# Side chains at the surface of a Massilia DUF4214 protein

The surface covered here is a mostly helical patch, rich in aromatic side chains and bordered by charged ones, on a DUF4214 domain-containing protein from Massilia. A 79-residue minibinder lies against it. All structures and effects on binding described below come from computation, not from laboratory tests.

Target sequence: MERIAFADQAVALDIDGVAAQAYRIYRAAFDRTPDLAGLGYWIDRLDHDASLRDIAAGFAGSKEFADLYGSAPGNADIVLRLYHNILHREPDAGGYAYWVGILDNKQATLPYVLAFFSDSPENQDGVAALIGNGIVYTPYGG

Starting binder: MSKFELMIEIAKELIKKIPEKIIKFHLEQMIENLEEAEEDERDEIAEQYIEFLKDMFPEEEFEEALKKAEEAVKKKAAQ

Backbone model:
């Protein structure tokens, strides 16, 4: 049983499923616990018509992301924040230059890198204790 | 020499030496993406990936990985 529905809330039990992906990237992008309604919206998108990269583009283009990172942040600042906010560590040898180079050379987009850090085994391990009892969200109607 | 096999072996050599887990994860995903690609597109994608690796790693590290990868591919083909 992957999802349990209540009158106004649902609980997703599968920490390897799309609800967990939504939780991780929401938390990664905004550096906070996701609100139930916002989480429910993105879970619905992943259930129906969006990929994780589509979700990442939505977060990276949002006003809240711009408020946190600036409207035109440098790639160096972005990469350092990804390590701090998602992985909770400093880059290891070569890590900073590698990801800054990817963004500077346009080898990948910011949404791609955000989704990649969010979906990494390191972040999955770091978030596991937060969602081990299930992911509560408000189902999006529509 | 198959670019498909060469790319995979280059990435494996780089993975052995990299301490940064998220870079290892990225290289592993590139290998998986290449293995899932259509057979008639694999060598072109592999060539693009090889150029990416050459650009993203220090020249000495890439050239060492390339040399070892070429030896591994040649040894496999001789069997």
């Amino acid at each position: 049983m992957e999802r349990i529905a209540f009158a106004d809330q649902a609980v997703a039990l599968d920490i390897d499923g799309v609800a967990a992906q939504a939780y991780r990237i929401y938390r990664a992008a905004f550096d906070r616990t996701p609100d139930l309604a916002g989480l429910g919206y993105w879970i619905d998108r992943l259930d129906h018509d969006a990929s994780l990269r589509d979700i990442a583009a939505g977060f990276a283009g949002s006003k809240e992301f711009a408020d946190l990172y600036g409207s035109a942040p440098g790639n160096a600042d972005i990469v350092l924040r990804l390590y701090h906010n998602i992985l909770h560590r400093e880059p290891d040898a070569g890590g900073y230059a590698y990801w800054v180079g990817i963004l500077d050379n346009k080898q990948a987009t910011l949404p791609y890198v955000l989704a990649f850090f969010s979906d990494s085994p390191e972040n999955q391990d770091g978030v596991a204790a937060l969602i081990g009892n299930g992911i509560v969200y408000t189902p999006y109607g529509g | 020499m198959s670019k498909f096999e060469l790319m995979i072996e280059i990435a494996k050599e780089l993975i052995k030496k990299i301490p940064e887990k998220i870079i290892k994860f990225h290289l592993e995903q590139m290998i998986e993406n290449l293995e899932e690609a259509e057979e008639d597109e694999r060598d072109e994608i592999a060539e693009q990936y090889i150029e990416f690796l050459k650009d993203m790693f220090p020249e000495e590290e890439f050239e060492e990985a390339l040399k070892k990868a070429e030896e591994a591919v040649k040894k496999k083909a001789a069997q």

Each candidate is built from the running best and compared with it. Residues numbered up to 79 below belong to the binder, and those with higher numbers belong to the target.

## Phe25 to Val and His26 to Phe

Problem: In the binder's second helix, Phe25 rests against the target's Phe116, Ser120 and Pro121. His26 hydrogen-bonds to Tyr98 and touches Trp99 and Phe116. Does replacing them with Val and Phe, respectively, compromise recognition?

Solution: Yes, predicted recognition suffers badly, and no reliable complex emerges. Valine offers less surface and phenylalanine lacks histidine's hydrogen-bonding nitrogens, so either could be responsible.

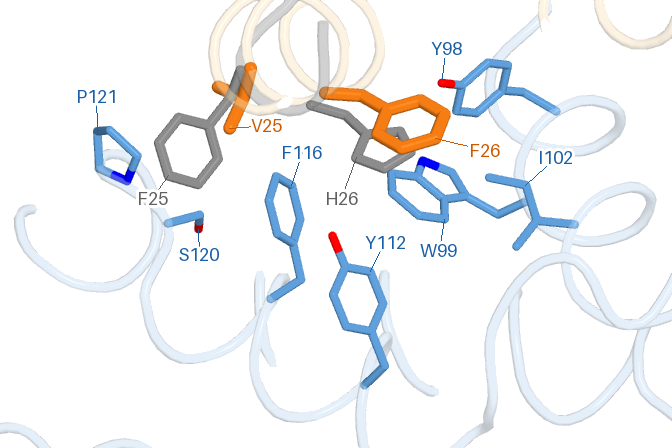
Phe25 to Val and His26 to Phe, overlaid on the earlier design's pose near Tyr98, Trp99 and Phe116, with old side chains gray, new ones orange and target residues blue. Only one of the repeated predictions is pictured each time, with dashes for its possible hydrogen bonds; the discussion ignores those that don't recur across predictions.

## Ile22 to Leu

Problem: Ile22, in the second helix, nestles among Tyr83, Trp99, Phe116 and Phe117. Does leucine there reduce binding?

Solution: Yes, predicted binding falls sharply, leaving no trustworthy pose. Leucine is equally large but branches farther from the backbone, which suggests that this pocket selects for shape.

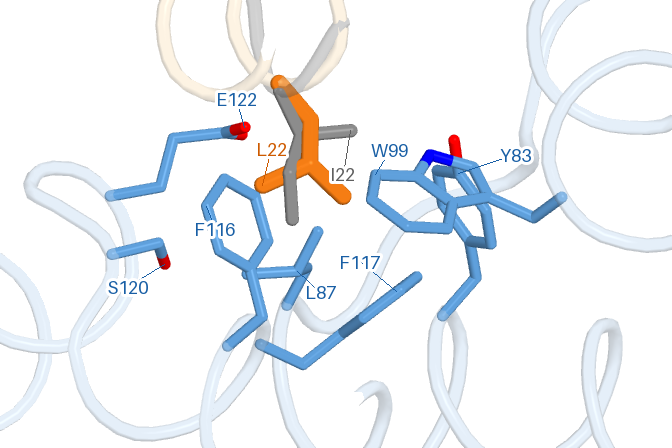
Ile22 to Leu among Tyr83, Trp99, Phe116 and Phe117.

## Phe25 to Tyr and Met56 to Asn

Problem: Phe25 contacts Phe116, Ser120 and Pro121, while Met56, in the third helix, lies against Tyr98, Gly101 and Ile102. Tyr at 25 with Asn at 56: good idea or bad?

Solution: Good idea; predicted affinity rises, and this becomes the running best. Tyr25 keeps the old ring's partners. Asn56 still touches Tyr98 and trades the other contacts for a hydrogen bond to Gln107. That bond may help, but neither replacement can be credited alone.

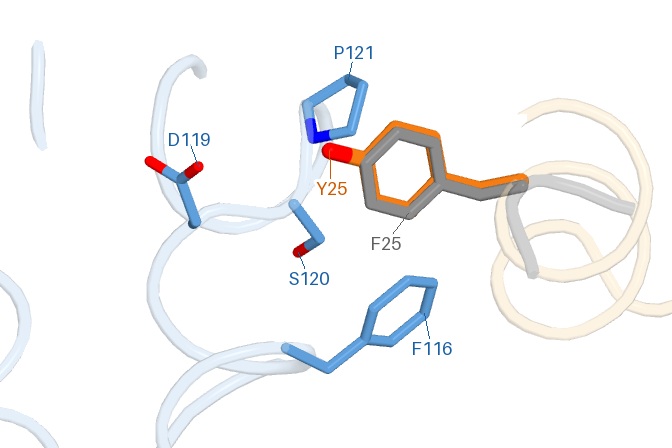
Phe25 to Tyr beside Phe116, Ser120 and Pro121.

## Glu20 to Ala

Problem: Glu20, in a loop, hydrogen-bonds to Tyr83 and forms a salt bridge with Arg89, but lies near the similarly charged Asp92. If the running best acquires alanine here, which way would binding move?

Solution: Steeply downward, by prediction, with no credible placement on the target. Losing the hydrogen bond and salt bridge probably outweighs any relief from repulsion.

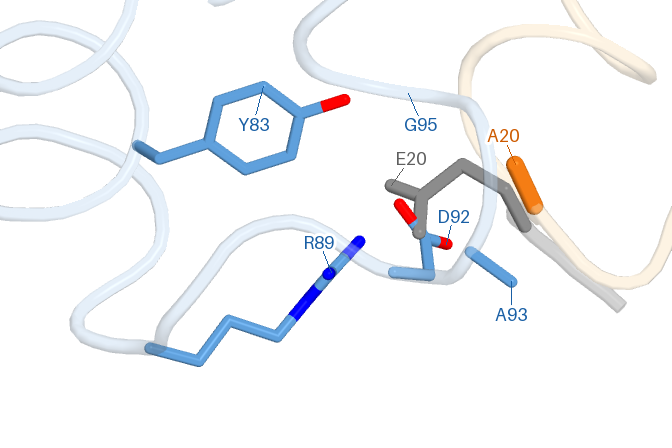
Glu20 to Ala near Tyr83, Arg89 and Asp92.

## Ile23 to Thr

Problem: Ile23, in the second helix, leans on Tyr98. Would the threonine candidate bind more weakly than the running best, or more strongly?

Solution: More strongly, the prediction says, and it is carried forward. Thr23 keeps Tyr98 and adds a hydrogen bond to Trp99. Nearby, Leu27 gains contact with Tyr98 and Glu20 packs against Arg89, while Ile22 loses Trp99. Threonine likely succeeds by adding a hydroxyl to a similarly branched shape.

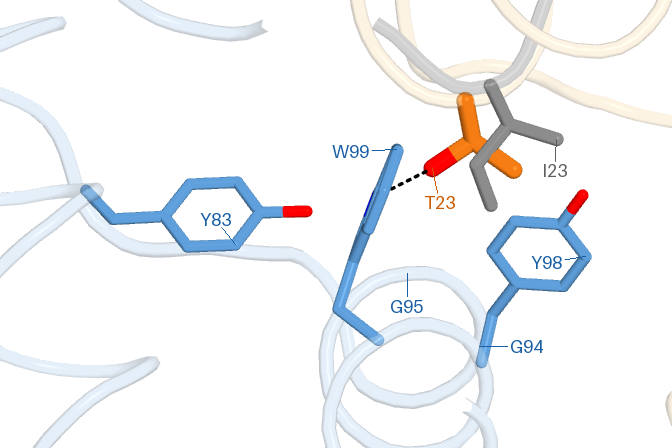
Ile23 to Thr beside Tyr98 and Trp99.

## His26 to Glu

Problem: His26 now hydrogen-bonds to Tyr98 and Tyr112 while nestling against Tyr98, Trp99 and Phe116. Does glutamate compromise recognition?

Solution: Yes, modelled recognition is severely compromised, and the binder finds no dependable pose. Glutamate can accept hydrogen bonds, but it lacks a ring, and burying its charge among aromatics is probably costly.

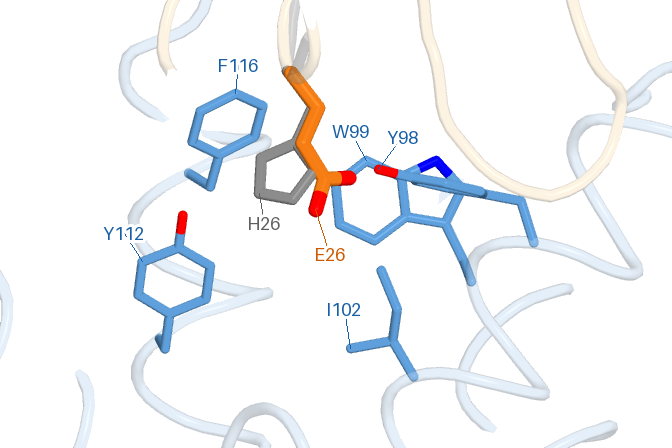
His26 to Glu, overlaid on the earlier design's pose near Tyr98, Trp99, Tyr112 and Phe116.

## Ile22 to Val and Gln29 to Ser

Problem: Ile22 currently touches Tyr83, Leu87, Phe116 and Phe117, and Gln29, farther along the helix, touches Phe116. Does shortening them to Val and Ser, respectively, reduce binding?

Solution: Yes, computed binding drops. Both keep their partners and Val22 adds Trp99, while Glu20 shifts its packing from Arg89 to Gly95. The contacts offer no clear explanation. Valine may underfill the pocket, though serine could contribute.

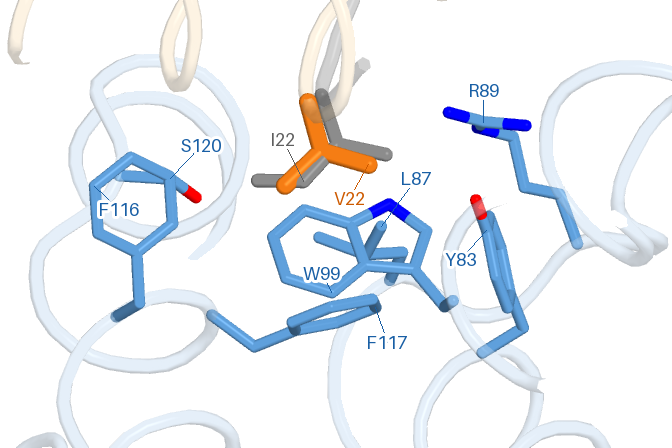
Ile22 to Val among Tyr83, Leu87, Trp99, Phe116 and Phe117.

## Glu20 to Asp

Problem: Glu20 lies against Tyr83 and Arg89, with a hydrogen bond to the first and a salt bridge to the second. Is aspartate a good idea or a bad one?

Solution: A good one; predicted affinity rises, giving a new running best. Asp20 preserves both bonds, packs against Gly95 instead of Arg89, and remains near Asp92. The shorter chain may hold the same charge in place with less flexibility to lose.

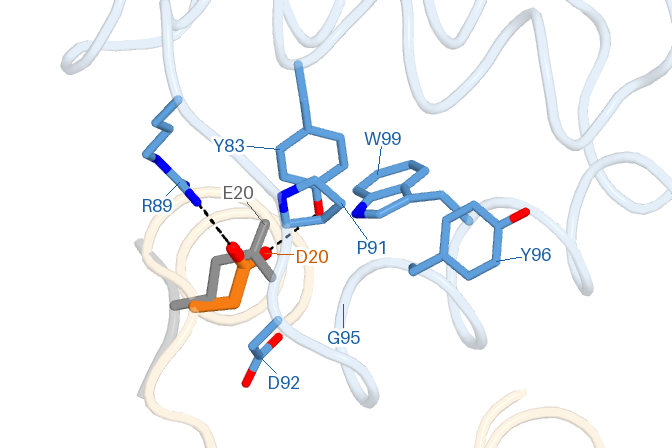
Glu20 to Asp near Tyr83, Arg89, Asp92 and Gly95.

## Lys21 to Met

Problem: Lys21, at the start of the second helix, rests against Glu122. Supposing it becomes methionine, which way would binding move?

Solution: Probably nowhere; the prediction stays about flat, and Lys21 remains. Met21 only grazes Arg89 and Glu122, suggesting that neither the lysine's charge nor its packing contributes much.

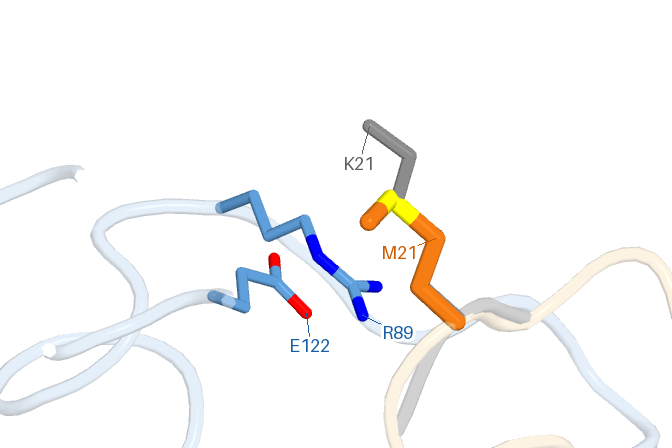
Lys21 to Met near Arg89 and Glu122.

## Phe52 to Ile

Problem: Phe52, in the third helix, covers Tyr98, Ile102 and Gln107. Would the isoleucine candidate bind more weakly or more strongly?

Solution: Neither; predicted binding is roughly equal, and Phe52 stays. Ile52 retains only Gln107, but Asn56 gains contact with Gly101 and Ile102, perhaps compensating for the lost ring.

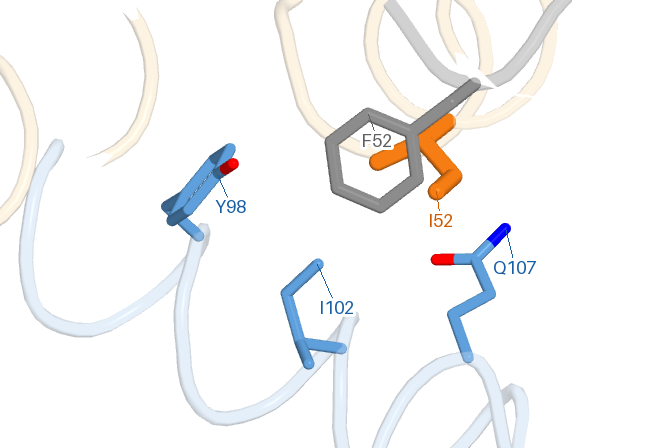
Phe52 to Ile beside Tyr98, Ile102 and Gln107.

## Gln29 to Lys

Problem: Gln29 touches Phe116. Does lysine in its place compromise recognition?

Solution: No, predicted recognition is essentially unaffected, and the running best stands. Lys29 also rests on Phe116, so this contact apparently does not depend on an amide.

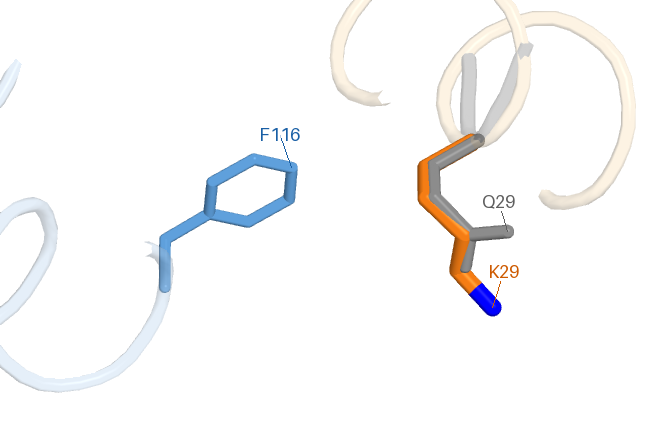
Gln29 to Lys beside Phe116.

## Ile22 to Met and His26 to Gln

Problem: Ile22 sits among Tyr83, Leu87, Phe116 and Phe117. His26 bonds to Tyr98 and Tyr112 and touches Trp99 and Phe116. Does Met at 22 with Gln at 26 reduce binding?

Solution: Yes, predicted binding is far weaker. Met22 additionally reaches Trp99 and Ser120, and Asn56 reaches Ile102. However, Gln26 lacks the Tyr112 bond, Thr23 loses its bond to Trp99, and Leu27 and Phe52 leave Tyr98. Either replacement may have unsettled the surrounding fit.

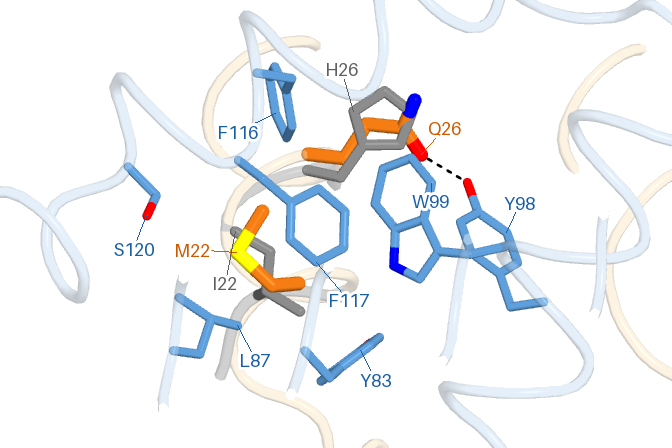
Ile22 to Met and His26 to Gln near Tyr83, Tyr98, Trp99 and Phe116.

## Asp20 to His and Asn56 to Tyr

Problem: Asp20 pairs with Tyr83 and Arg89, while Asn56 touches Tyr98 and hydrogen-bonds to Gln107. His at 20 with Tyr at 56: good idea or bad?

Solution: Bad idea; predicted binding plunges, and no convincing complex forms. Losing the acid at 20 would fit the alanine result, but the bulky tyrosine could also interfere.

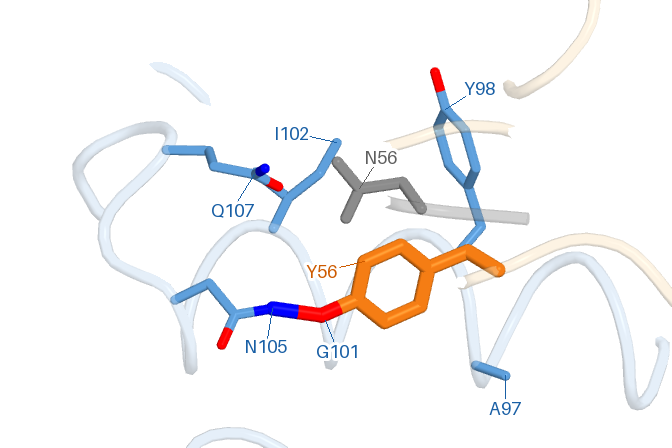
Asn56 to Tyr near Tyr98, Gly101, Ile102 and Gln107.

## Gln29 to Asn

Problem: Gln29 lies against Phe116. If it shrinks to asparagine, which way would binding move?

Solution: Most likely nowhere; computed binding holds about level, so Gln29 is kept. Asn29 still reaches Phe116. Together with the lysine result, this suggests tolerance of both length and charge.

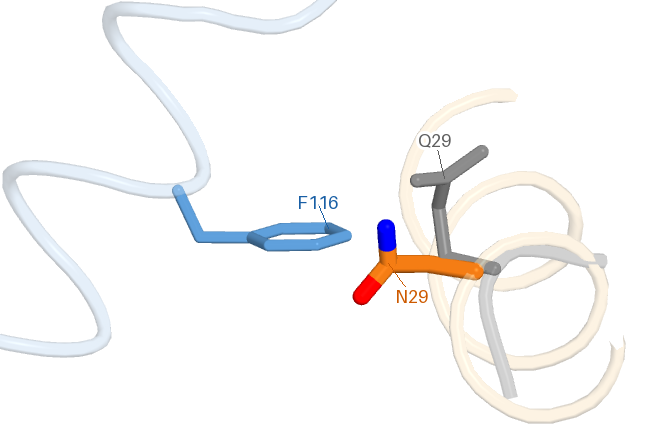
Gln29 to Asn beside Phe116.

## Phe52 to His

Problem: Phe52 contacts Tyr98, Ile102 and Gln107. Would the histidine candidate bind more weakly than the running best, or more strongly?

Solution: The two are predicted to bind about equally, and the running best is unchanged. His52 touches Ile102 and hydrogen-bonds to Tyr98 but gives up Gln107. As with isoleucine, different contacts seem to serve comparably well.

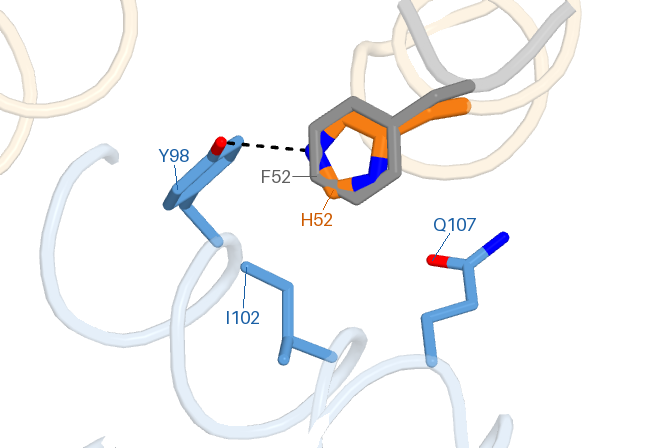
Phe52 to His beside Tyr98, Ile102 and Gln107.

## Ile22 to Phe

Problem: Ile22 occupies the pocket lined by Tyr83, Leu87, Phe116 and Phe117. Does phenylalanine compromise recognition?

Solution: Yes, predicted recognition deteriorates greatly, with no believable pose. The ring is probably too bulky for a pocket that also disfavors leucine.

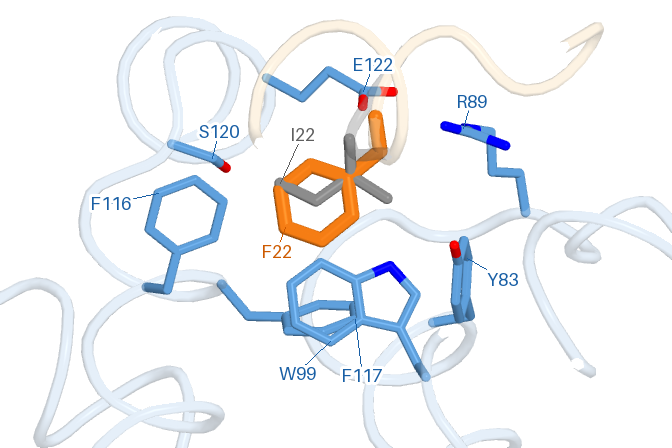
Ile22 to Phe among Tyr83, Trp99, Phe116 and Phe117.

## What the predictions favor

The best design overall carries Glu20 to Asp, Ile23 to Thr, Phe25 to Tyr and Met56 to Asn. It is predicted to bind far better than the starting design, with a confidently modelled interface.

Final binder: MSKFELMIEIAKELIKKIPDKITKYHLEQMIENLEEAEEDERDEIAEQYIEFLKDNFPEEEFEEALKKAEEAVKKKAAQ

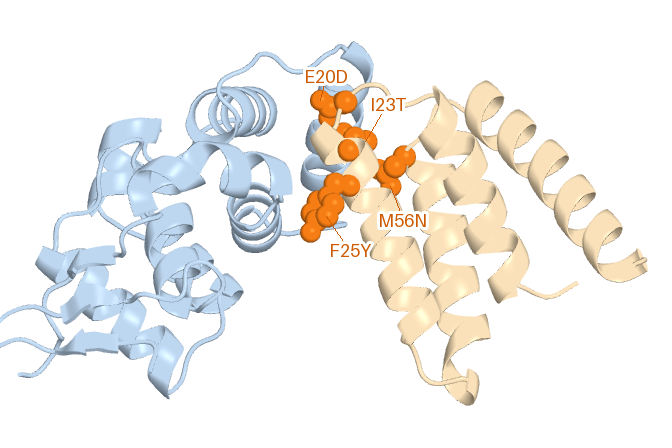
The whole final complex, with the target pale blue, the binder pale orange and side chains that differ from the start as orange spheres.

The predictions place the core of the interface in the binder's second helix and the loop before it. They favor an acid at 20, preferably aspartate, to engage Tyr83 and Arg89; isoleucine at 22 for the hydrophobic pocket; threonine at 23 to bond with Trp99; and histidine at 26 to reach Tyr98 and Tyr112. Tyrosine at 25, over Phe116 and Pro121, and asparagine at 56, beside Gln107, are favored as a pair. Leu27 and Phe57 add packing on Tyr98 but are untested.

Positions 21, 29 and 52 tolerate the single replacements tried, without predicted gain. The changes to avoid are removing the acid at 20, reshaping the side chain at 22 even with another hydrophobic residue, and giving up the polar ring at 26.